Replacements in an antibody Fv directed at an AbrB/MazE/SpoVT family protein

This site asks a binder to handle charged and oily surface together. Lysines and arginines lie among acidic side chains, close to a stretch carrying leucine, tryptophan and methionine, and covering any charged group costs it some of its water. The target is an AbrB/MazE/SpoVT family DNA-binding domain-containing protein from Euryarchaeota, possibly a single domain of it.

Target sequence: MEKQLKVRKNSTVEDGAVRLSTKLLEELGISAGDMIEVVNSHISKKMRVEELDWMSKKEIELNENEIKNLETKEKAYLTIRL

Starting Fv: VH: QVQLQESGPGLVKPSETLSLTCTVSGGSISIDDYYWGWIRQPPGKGLEWIGSIESDGDTDYNPSLKSRVTISVDTSKNQFSLKMNSMTAADTAVYYCAREEKSPLGENPGYNVEVFDYWGQGTLVTVSS VL: QSALTQPPSVSGAPGQRVAISCTGSSANPGLLKFVHWYQQLPRTAPKLLIYGNNDRPSGVPDRFSGSQSGTSASLVITGLQPEDEADYFCQSIDPDDDYLVFGTGTKVTVL

Modelled complex:
Amino acid sequence: MEKQLKVRKNSTVEDGAVRLSTKLLEELGISAGDMIEVVNSHISKKMRVEELDWMSKKEIELNENEIKNLETKEKAYLTIRL
Amino acid sequence: QVQLQESGPGLVKPSETLSLTCTVSGGSISIDDYYWGWIRQPPGKGLEWIGSIESDGDTDYNPSLKSRVTISVDTSKNQFSLKMNSMTAADTAVYYCAREEKSPLGENPGYNVEVFDYWGQGTLVTVSS
Amino acid sequence: QSALTQPPSVSGAPGQRVAISCTGSSANPGLLKFVHWYQQLPRTAPKLLIYGNNDRPSGVPDRFSGSQSGTSASLVITGLQPEDEADYFCQSIDPDDDYLVFGTGTKVTVL
């Protein structure tokens, strides 16, 4: 299963993690702490899920280091794979 | 100090398309990281969010209006626009554009807490033959 | 889709306290985690009055305050003044659909 999400930079997300909404986690049947594949074009990385209640389910948050590692930017799209 | 100004016709015939433009001054749609929204208020009634747009063209719409609404942005003109098809008498309202702050409580955590901090003065649109 | 429900009107004499409720539905009880309030003076655009339940923008007097508890939020006006006669709207976002919801509105009358 794949989902495209819009990047939002957030310095409080830990290295190696992405933050997703609680509602999106429920729809995808995954939990905080699970590992998912995050993909940008030719780059993929397994990343740990952090959750936030009251976050947009259309967005994916990650810190500046992971944005650089995935060669992406704020407002670009990333794909997540389960 | 950001200012928003609605422009467009005040009279629309039934079944025709409403087209409104909001001009932003004192700020930049392409540089400033906000949503840009349209809200309407029928005379003597409450407020209804129509939709919002980001500088990259991503939109969110009120589900009850989505089938006949298009919001667009022209960053080179610092404007965003509303088109609403198939207008009826029920669409007579004051139409506001507004700036929508994404993170009024800060980014830690990044709650989805969207609030309209600057509003245009509104423009009355009457749907009549 | 559920709305935020407000009483249609409240009234008070100058100097009194009035409270305006904003109630979510049982289907969307979380709609009230973060509630904003707008004041609309007659024939004017709405103005942001309270955001994030109880934060005031610069220039809003401290006689306006907000609170949130469970499925209800409140705007409180103490020391009611004639210029407070206006319509008041709560607003939140529906977290399930990412869409903005205004309350039904409350007219405050100063007696």
């Amino acid at each position: 299963m794949e989902k495209q999400l819009k990047v939002r930079k957030n310095s409080t997300v830990e290295d190696g993690a992405v933050r997703l909404s609680t509602k999106l986690l429920e729809e995808l049947g995954i939990s905080a702490g699970d590992m998912i594949e995050v993909v940008n074009s030719h780059i993929s990385k397994k990343m740990r899920v952090e959750e936030l209640d009251w976050m947009s389910k259309k967005e994916i948050e990650l810190n500046e280091n992971e944005i650089k590692n995935l060669e992406t930017k704020e407002k670009a799209y990333l794909t997540i794979r389960l | 100090q950001v200012q928003l100004q609605e422009s467009g016709p005040g009279l629309v015939k039934p079944s025709e398309t409403l087209s409104l433009t909001c001009t932003v001054s004192g700020g930049s749609i392409s540089i400033d990281d906000y949503y840009w929204g349209w809200i309407r208020q029928p005379p003597g009634k409450g407020l209804e969010w129509i939709g919002s747009i980001e500088s990259d063209g991503d939109t969110d719409y009120n589900p009850s209006l989505k089938s006949r609404v298009t919001i667009s942005v022209d960053t080179s003109k610092n404007q965003f626009s509303l088109k609403m098809n198939s207008m009826t008498a029920a669409d007579t309202a004051v139409y506001y554009c507004a700036r929508e702050e994404k993170s009024p409580l800060g980014e830690n955590p990044g709650y989805n807490v969207e609030v309209f901090d600057y509003w245009g003065q509104g423009t009355l649109v009457t749907v009549s033959s | 889709q559920s709305a935020l429900t407000q009483p249609p009107s409240v009234s008070g004499a100058p100097g009194q306290r009035v409270a305006i409720s904003c109630t979510g539905s049982s289907a969307n009880p979380g709609l009230l985690k973060f509630v904003h309030w707008y004041q609309q003076l007659p024939r004017t655009a709405p103005k942001l009055l309270i955001y994030g339940n109880n934060d005031r923008p610069s220039g809003v007097p401290d006689r306006f305050s907000g609170s949130q508890s469970g499925t209800s939020a409140s705007l409180v006006i103490t020391g009611l003044q004639p210029e407070d006669e206006a319509d008041y709207f709560c607003q939140s976002i529906d977290p399930d659909d990412d869409y903005l919801v205004f309350g039904t509105g409350t007219k405050v009358t100063v007696l």

Every structure and every effect on binding described here is computed, and none is measured. Numbering is sequential along each chain and follows no antibody convention. Binder residues are marked VH or VL, and the others belong to the target. Each variant is built on and compared with the reference, the best design so far.

In the starting model, VH E54, D56 and D58 in CDR-H2 form salt bridges with target K6, while VH D60 pairs with target K58. CDR-H3 runs past target N10, T12 and L52. VH Y111 joins VL K33, F34, I93 and P95 around target W54.

The first variant, VH D60A/Y111F with VL L32P, underperforms badly in silico. It removes the CDR-H2 carboxylate paired with target K58, strips the hydroxyl from the CDR-H3 ring lying against target L52 and W54, and puts proline into CDR-L1 at the edge of that tryptophan. No reliable complex emerges, and the blame cannot be divided among the replacements.

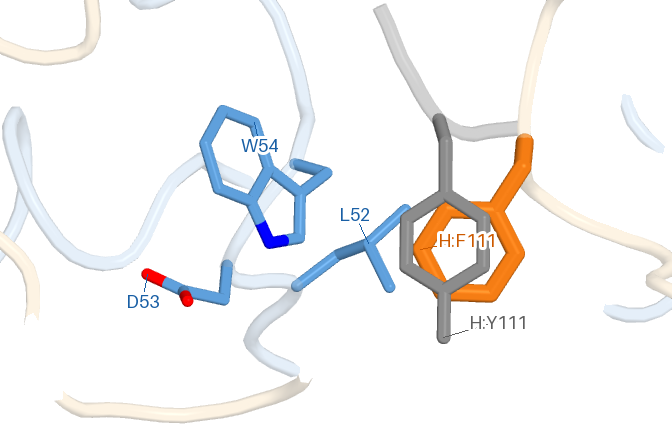
VH Y111F beside target L52, D53 and W54, with the old side chain in gray, the new one in orange and target residues in blue. Here and below, any dashes link polar atoms that lie close in one sampled model; some don't hold up in repeat predictions, and the text doesn't count them.

With VH D33Q/E54Y and VL P95F, predicted affinity falls steeply. In the reference, the two VH acids pair with target K75 and K6 respectively, and the CDR-L3 proline rests against target W54. The variant's placement is too uncertain to show new contacts. Lost charge pairing and a less constrained CDR-L3 are both plausible causes.

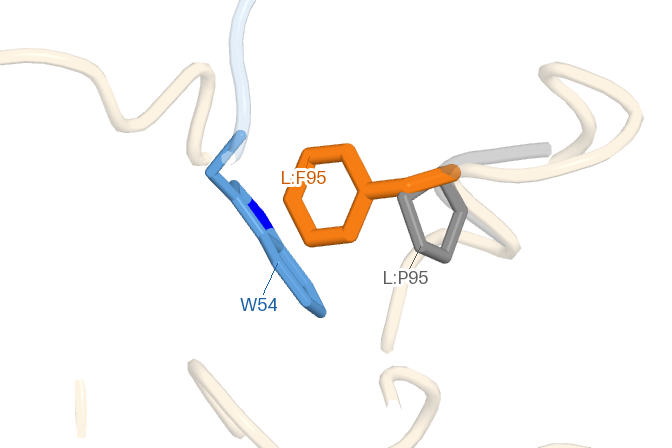
VL P95F near target W54, with the variant laid onto the reference pose.

VL K33R alone is predicted to be strongly deleterious. This CDR-L1 lysine lies against target W54, and with arginine the binding mode becomes uncertain. Since the positive charge is retained, shape may be the issue: a broad, flat guanidinium group may not fit where the slimmer lysine does.

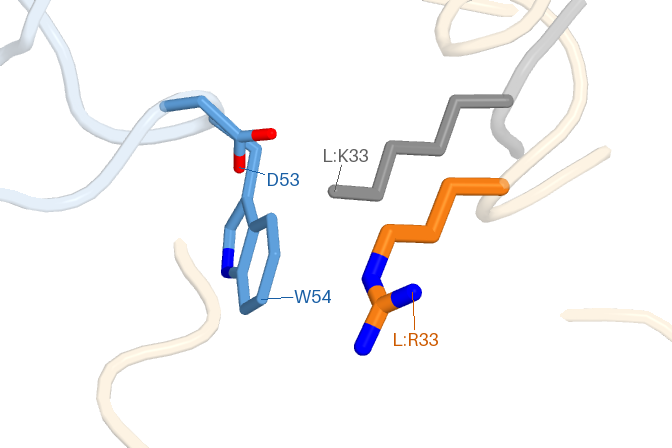
VL K33R with target D53 and W54.

VL D98F is expected to reduce affinity sharply. The CDR-L3 aspartate hydrogen-bonds to target S56, whereas the phenylalanine variant has no dependable pose. A large nonpolar ring probably suits this polar, lysine-bearing target loop much less well than a small acid does.

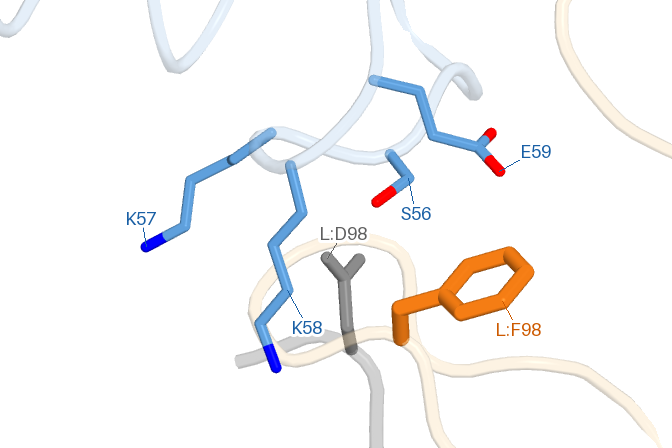
VL D98F alongside target S56, K57, K58 and E59.

The combination of VH D33E/E54P and VL S92F is computed to be unfavorable. The original VH acids pair with target K75 and K6, and the CDR-L3 serine grazes target W54, but none of their successors holds a steady contact. The binder shifts, VH D56 and D58 lose target K6, and VH D58 also loses its hydrogen bond to target Y77. New hydrogen bonds from VH E107 and N108 to target S11 and N10 do not compensate. Proline may disrupt the acidic CDR-H2 loop, although its effect is not isolated.

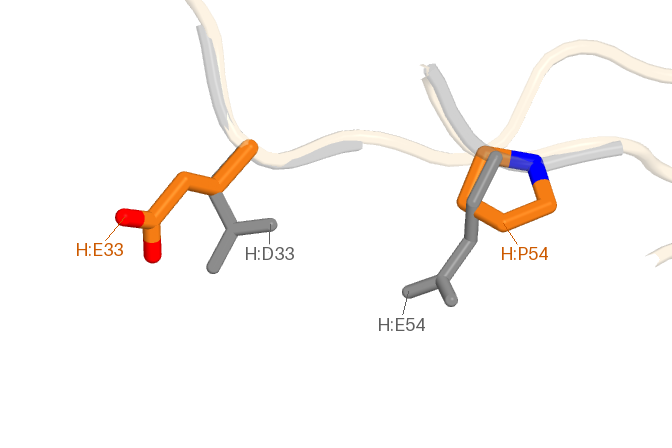
VH E54P and D33E, with the reference binder laid onto the variant's pose and no target residue near enough to draw.

With VH N112G, predicted affinity drops a long way. In the reference, this CDR-H3 asparagine makes backbone hydrogen bonds with target W54 and sits against target M55 and S56. The glycine variant cannot be placed with confidence. Removing the side chain both takes away packing surface and loosens the backbone, and either could unsettle the loop.

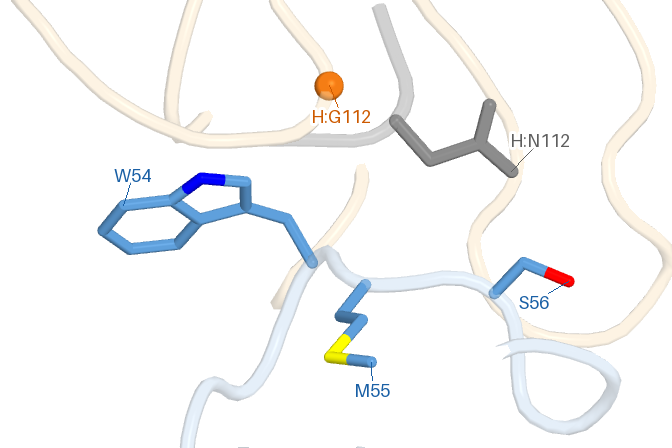
VH N112G next to target W54, M55 and S56.

VH E54G/Y111R/V113D underperforms by a wide margin in silico. It deletes an acid paired with target K6, exchanges the ring on target L52 and W54 for a charged side chain, and puts a carboxylate where valine brushes target W54. No trustworthy pose results. Placing charges against the tryptophan may be costly, but the CDR-H2 loss may matter as well.

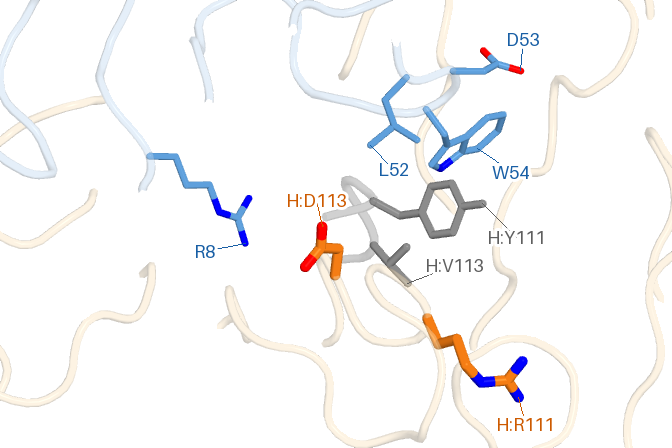
VH Y111R and V113D with target R8, L52, D53 and W54, the variant laid onto the reference pose.

VH G110S is predicted to be deleterious. The CDR-H3 glycine lies just within reach of target R8, N10, L52, M55 and E61, and the serine variant gives no well-defined complex. These faint contacts do not explain the loss.

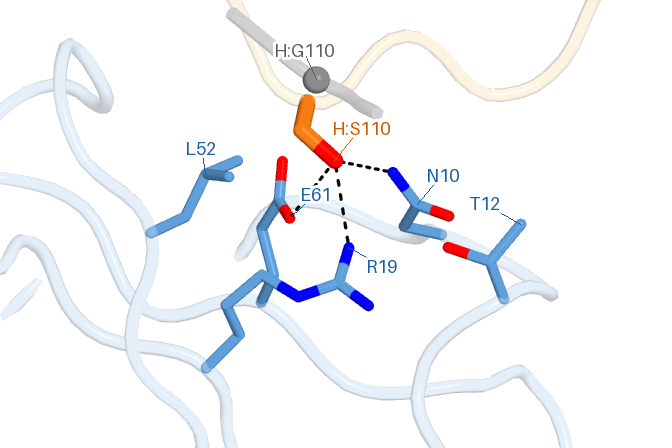
VH G110S among target N10, T12, R19, L52 and E61.

VH N112L together with VL G30S/L31V/F34W is computed to be highly unfavorable. All four positions border target W54: VH N112 hydrogen-bonds to it, VL F34 presses against it, and VL G30 and L31 touch it lightly. The new contacts cannot be read reliably. Reshaping so much of the tryptophan's surroundings may spoil the fit, with no single replacement identifiable as the cause.

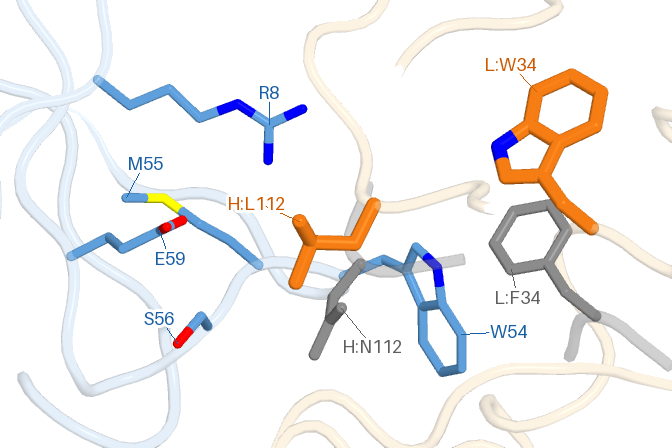
VH N112L and VL F34W with target R8, W54, M55, S56 and E59.

With VL I93W, predicted affinity rises. Isoleucine at this CDR-L3 position reaches only target W54, while tryptophan extends across target W54, M55 and S56. The broader packing of the indole apparently outweighs the loss of the hydrogen bond between VL D98 and target S56. That also suggests the earlier VL D98F penalty involves more than this bond. VL I93W is carried forward in the new reference.

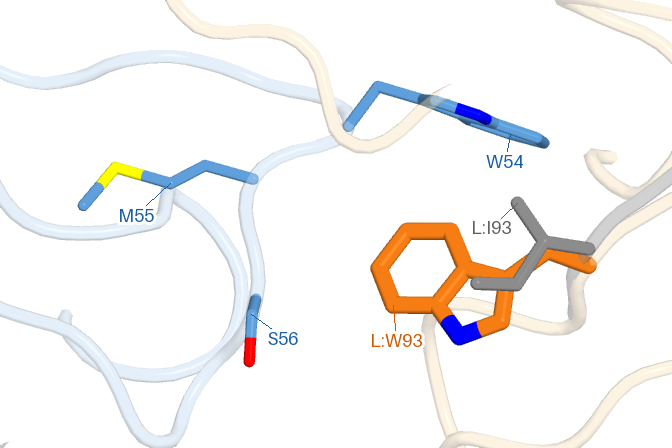
VL I93W beside target W54, M55 and S56.

VH K102R is expected to enhance affinity. The CDR-H3 lysine sits near the like charge of target K75. Arginine instead forms a salt bridge with target E59, although it also approaches target R8. Gaining an acidic partner plausibly more than pays for that repulsion, and the replacement is kept. The same lysine-to-arginine exchange thus has opposite predicted effects here and at VL 33.

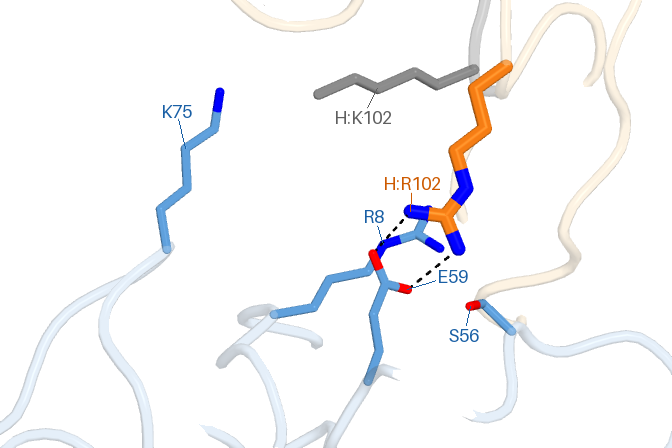
VH K102R with target R8, S56, E59 and K75.

VH D60Y with VL S92Y/D96Y underperforms the reference in silico. VH Y60 only skims target K6 and K58, where aspartate makes a salt bridge to the latter. VL Y92 loses the serine's light touch on target W54. VL Y96 does settle against target K23, which the reference aspartate by now scarcely reaches, and VH E107 gains a hydrogen bond to target S11. The lost salt bridge may outweigh these gains, though the replacements are not tested separately.

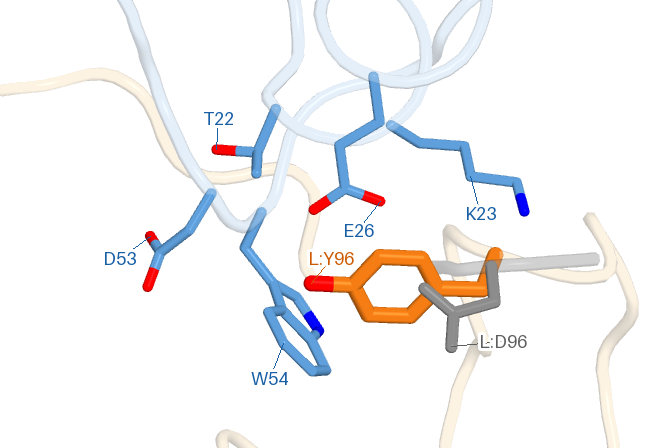
VL D96Y near target T22, K23, E26, D53 and W54.

For VH E107G, the fall in predicted affinity is large. The glutamate has a backbone hydrogen bond with target N10, and glycine keeps no stable contact. CDR-H3 rearranges: VH P109 moves from target L52 to T12, VH Y111 gains a hydrogen bond to target D53, and VH N112 loses its backbone-to-backbone bond with target W54. Losing the hold on target N10, along with added flexibility, is a possible explanation.

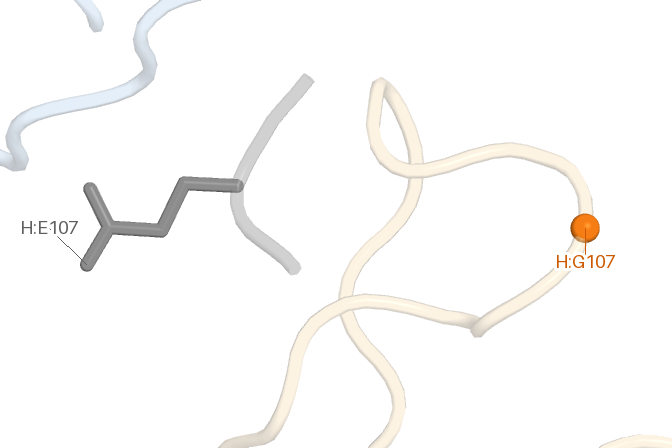
VH E107G, with the reference binder superposed on the variant's pose and no target residue close enough to show.

VH R102Y/Y111L with VL K33A is predicted to be severely deleterious. It gives up the arginine paired with target E59, the ring lying on target L52 and W54, and a lysine that in this reference both covers target W54 and forms a salt bridge with target D53. The resulting complex is too uncertain to interpret, and any of these losses could contribute.

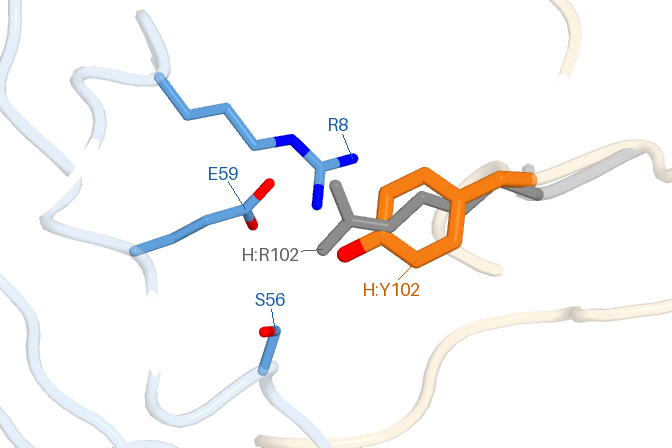
VH R102Y near target R8, S56 and E59, with the variant laid onto the reference pose.

VH G106K/G110E with VL D55E is computed to be favorable. Neither VH 106 nor VL 55 contacts the target steadily, before or after. VH E110 turns the glycine's glancing contacts into a backbone hydrogen bond with target N10 and packing against target T12 and L52. It is the likeliest contributor, though not an isolated one, and it shows that glycine is not required here despite the serine result. All three replacements enter the reference.

VH P109, Y111 and N112 change their contacts just as they do with VH E107G, so that rearrangement alone cannot decide the outcome. One difference is that this variant adds a bond to target N10, where the other gives one up.

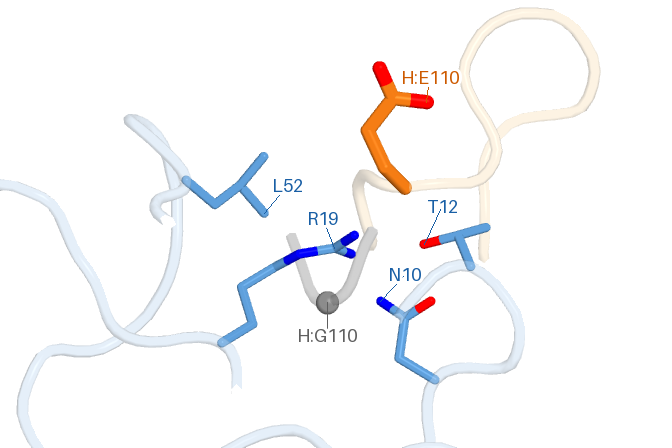
VH G110E with target N10, T12, R19 and L52, the previous reference laid onto the variant's pose.

VH Y34L/S55D/E114T with VL Y99V outperforms the reference in silico. In CDR-H2, VH S55 only grazes target K75, whereas aspartate forms a salt bridge with it. The other three positions have no lasting target contact in either design. Elsewhere, VH I31 gains a backbone hydrogen bond with target K75, and VH D32 and VL D96 settle against target E74 and K23. Salt bridges from VH E54 to target K75 and from VH R102 to target E59 disappear. A better-placed acid for target K75 is a plausible cause, though indirect effects of the other replacements cannot be excluded. All four are carried forward.

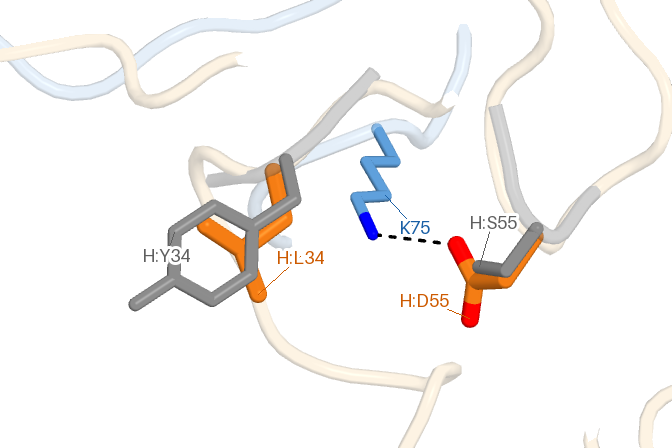
VH S55D and Y34L with target K75.

VH D32E is predicted to be neutral. The CDR-H1 aspartate rests against target E74 and pairs with target K75. Glutamate keeps the packing but loses the salt bridge and brings its charge near that of target E74, while VH I31 loses its bond to target K75. The contacts do not explain why this costs so little. The reference stays as it is.

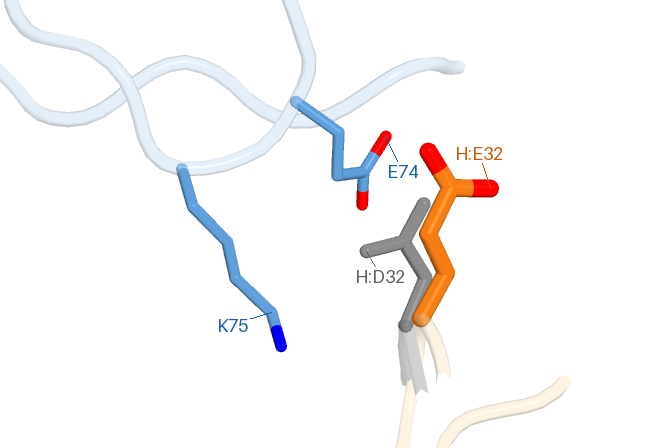
VH D32E beside target E74 and K75.

With VH D32L, predicted affinity is essentially unchanged. The same salt bridge and VH I31 hydrogen bond are lost, but leucine lies against both target E74 and K75. With the glutamate result, this suggests that packing suffices here and the charge pair adds little. The reference keeps its aspartate.

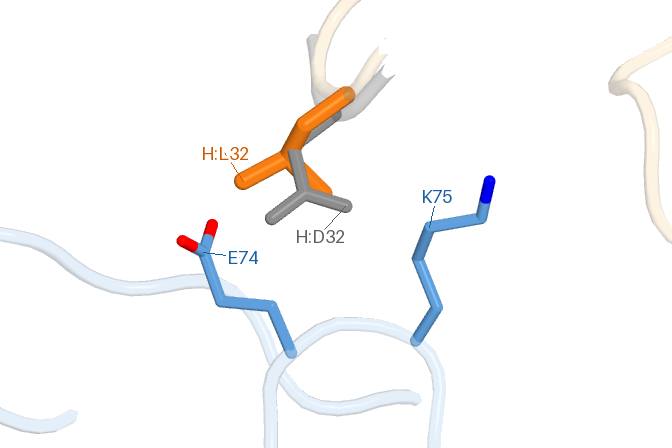
VH D32L beside target E74 and K75.

The best design overall carries VH Y34L/S55D/K102R/G106K/G110E/E114T and VL D55E/I93W/Y99V. It far outperforms the starting Fv in silico, and its interface is predicted with confidence.

Final Fv: VH: QVQLQESGPGLVKPSETLSLTCTVSGGSISIDDLYWGWIRQPPGKGLEWIGSIEDDGDTDYNPSLKSRVTISVDTSKNQFSLKMNSMTAADTAVYYCAREERSPLKENPEYNVTVFDYWGQGTLVTVSS VL: QSALTQPPSVSGAPGQRVAISCTGSSANPGLLKFVHWYQQLPRTAPKLLIYGNNERPSGVPDRFSGSQSGTSASLVITGLQPEDEADYFCQSWDPDDDVLVFGTGTKVTVL

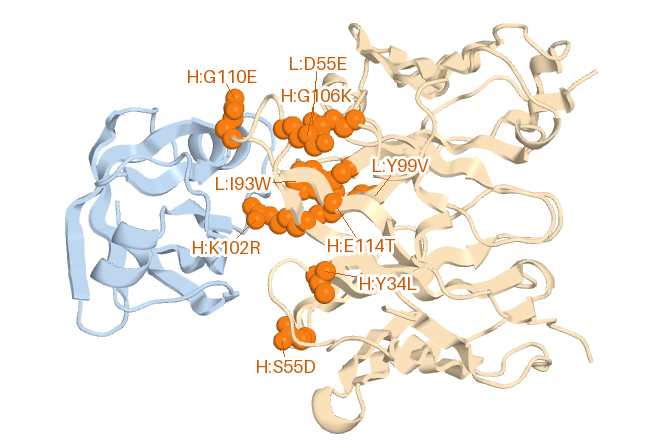
The final complex, with the target in pale blue, the binder in pale orange and side chains that differ from the start as orange spheres.

The predictions favor a binder that encloses target W54 and its neighbors, using aromatic rings at VH 111, VL 34 and VL 93, proline at VL 95, and a lysine at VL 33 that also pairs with target D53. Tryptophan at VL 93 and arginine at VH 102 are the individually supported gains; that arginine finally lies against target R8 and pairs with target E61. The basic surface is best met by acids: VH E54, D56 and D58 for target K6, VH D55 for target K75, and VH D60 and VL D98 for target K58. In CDR-H3, the favored design has glutamates at VH 107 and 110, the latter engaging target N10 and L52, while VH 32 tolerates either acid or leucine.

The predictions argue against glycine at VH 107 or 112, serine at VH 110, arginine at VL 33 and phenylalanine at VL 98. Removing CDR-H2 acids or replacing VH Y111 also looks unfavorable, although that evidence comes only from combined replacements.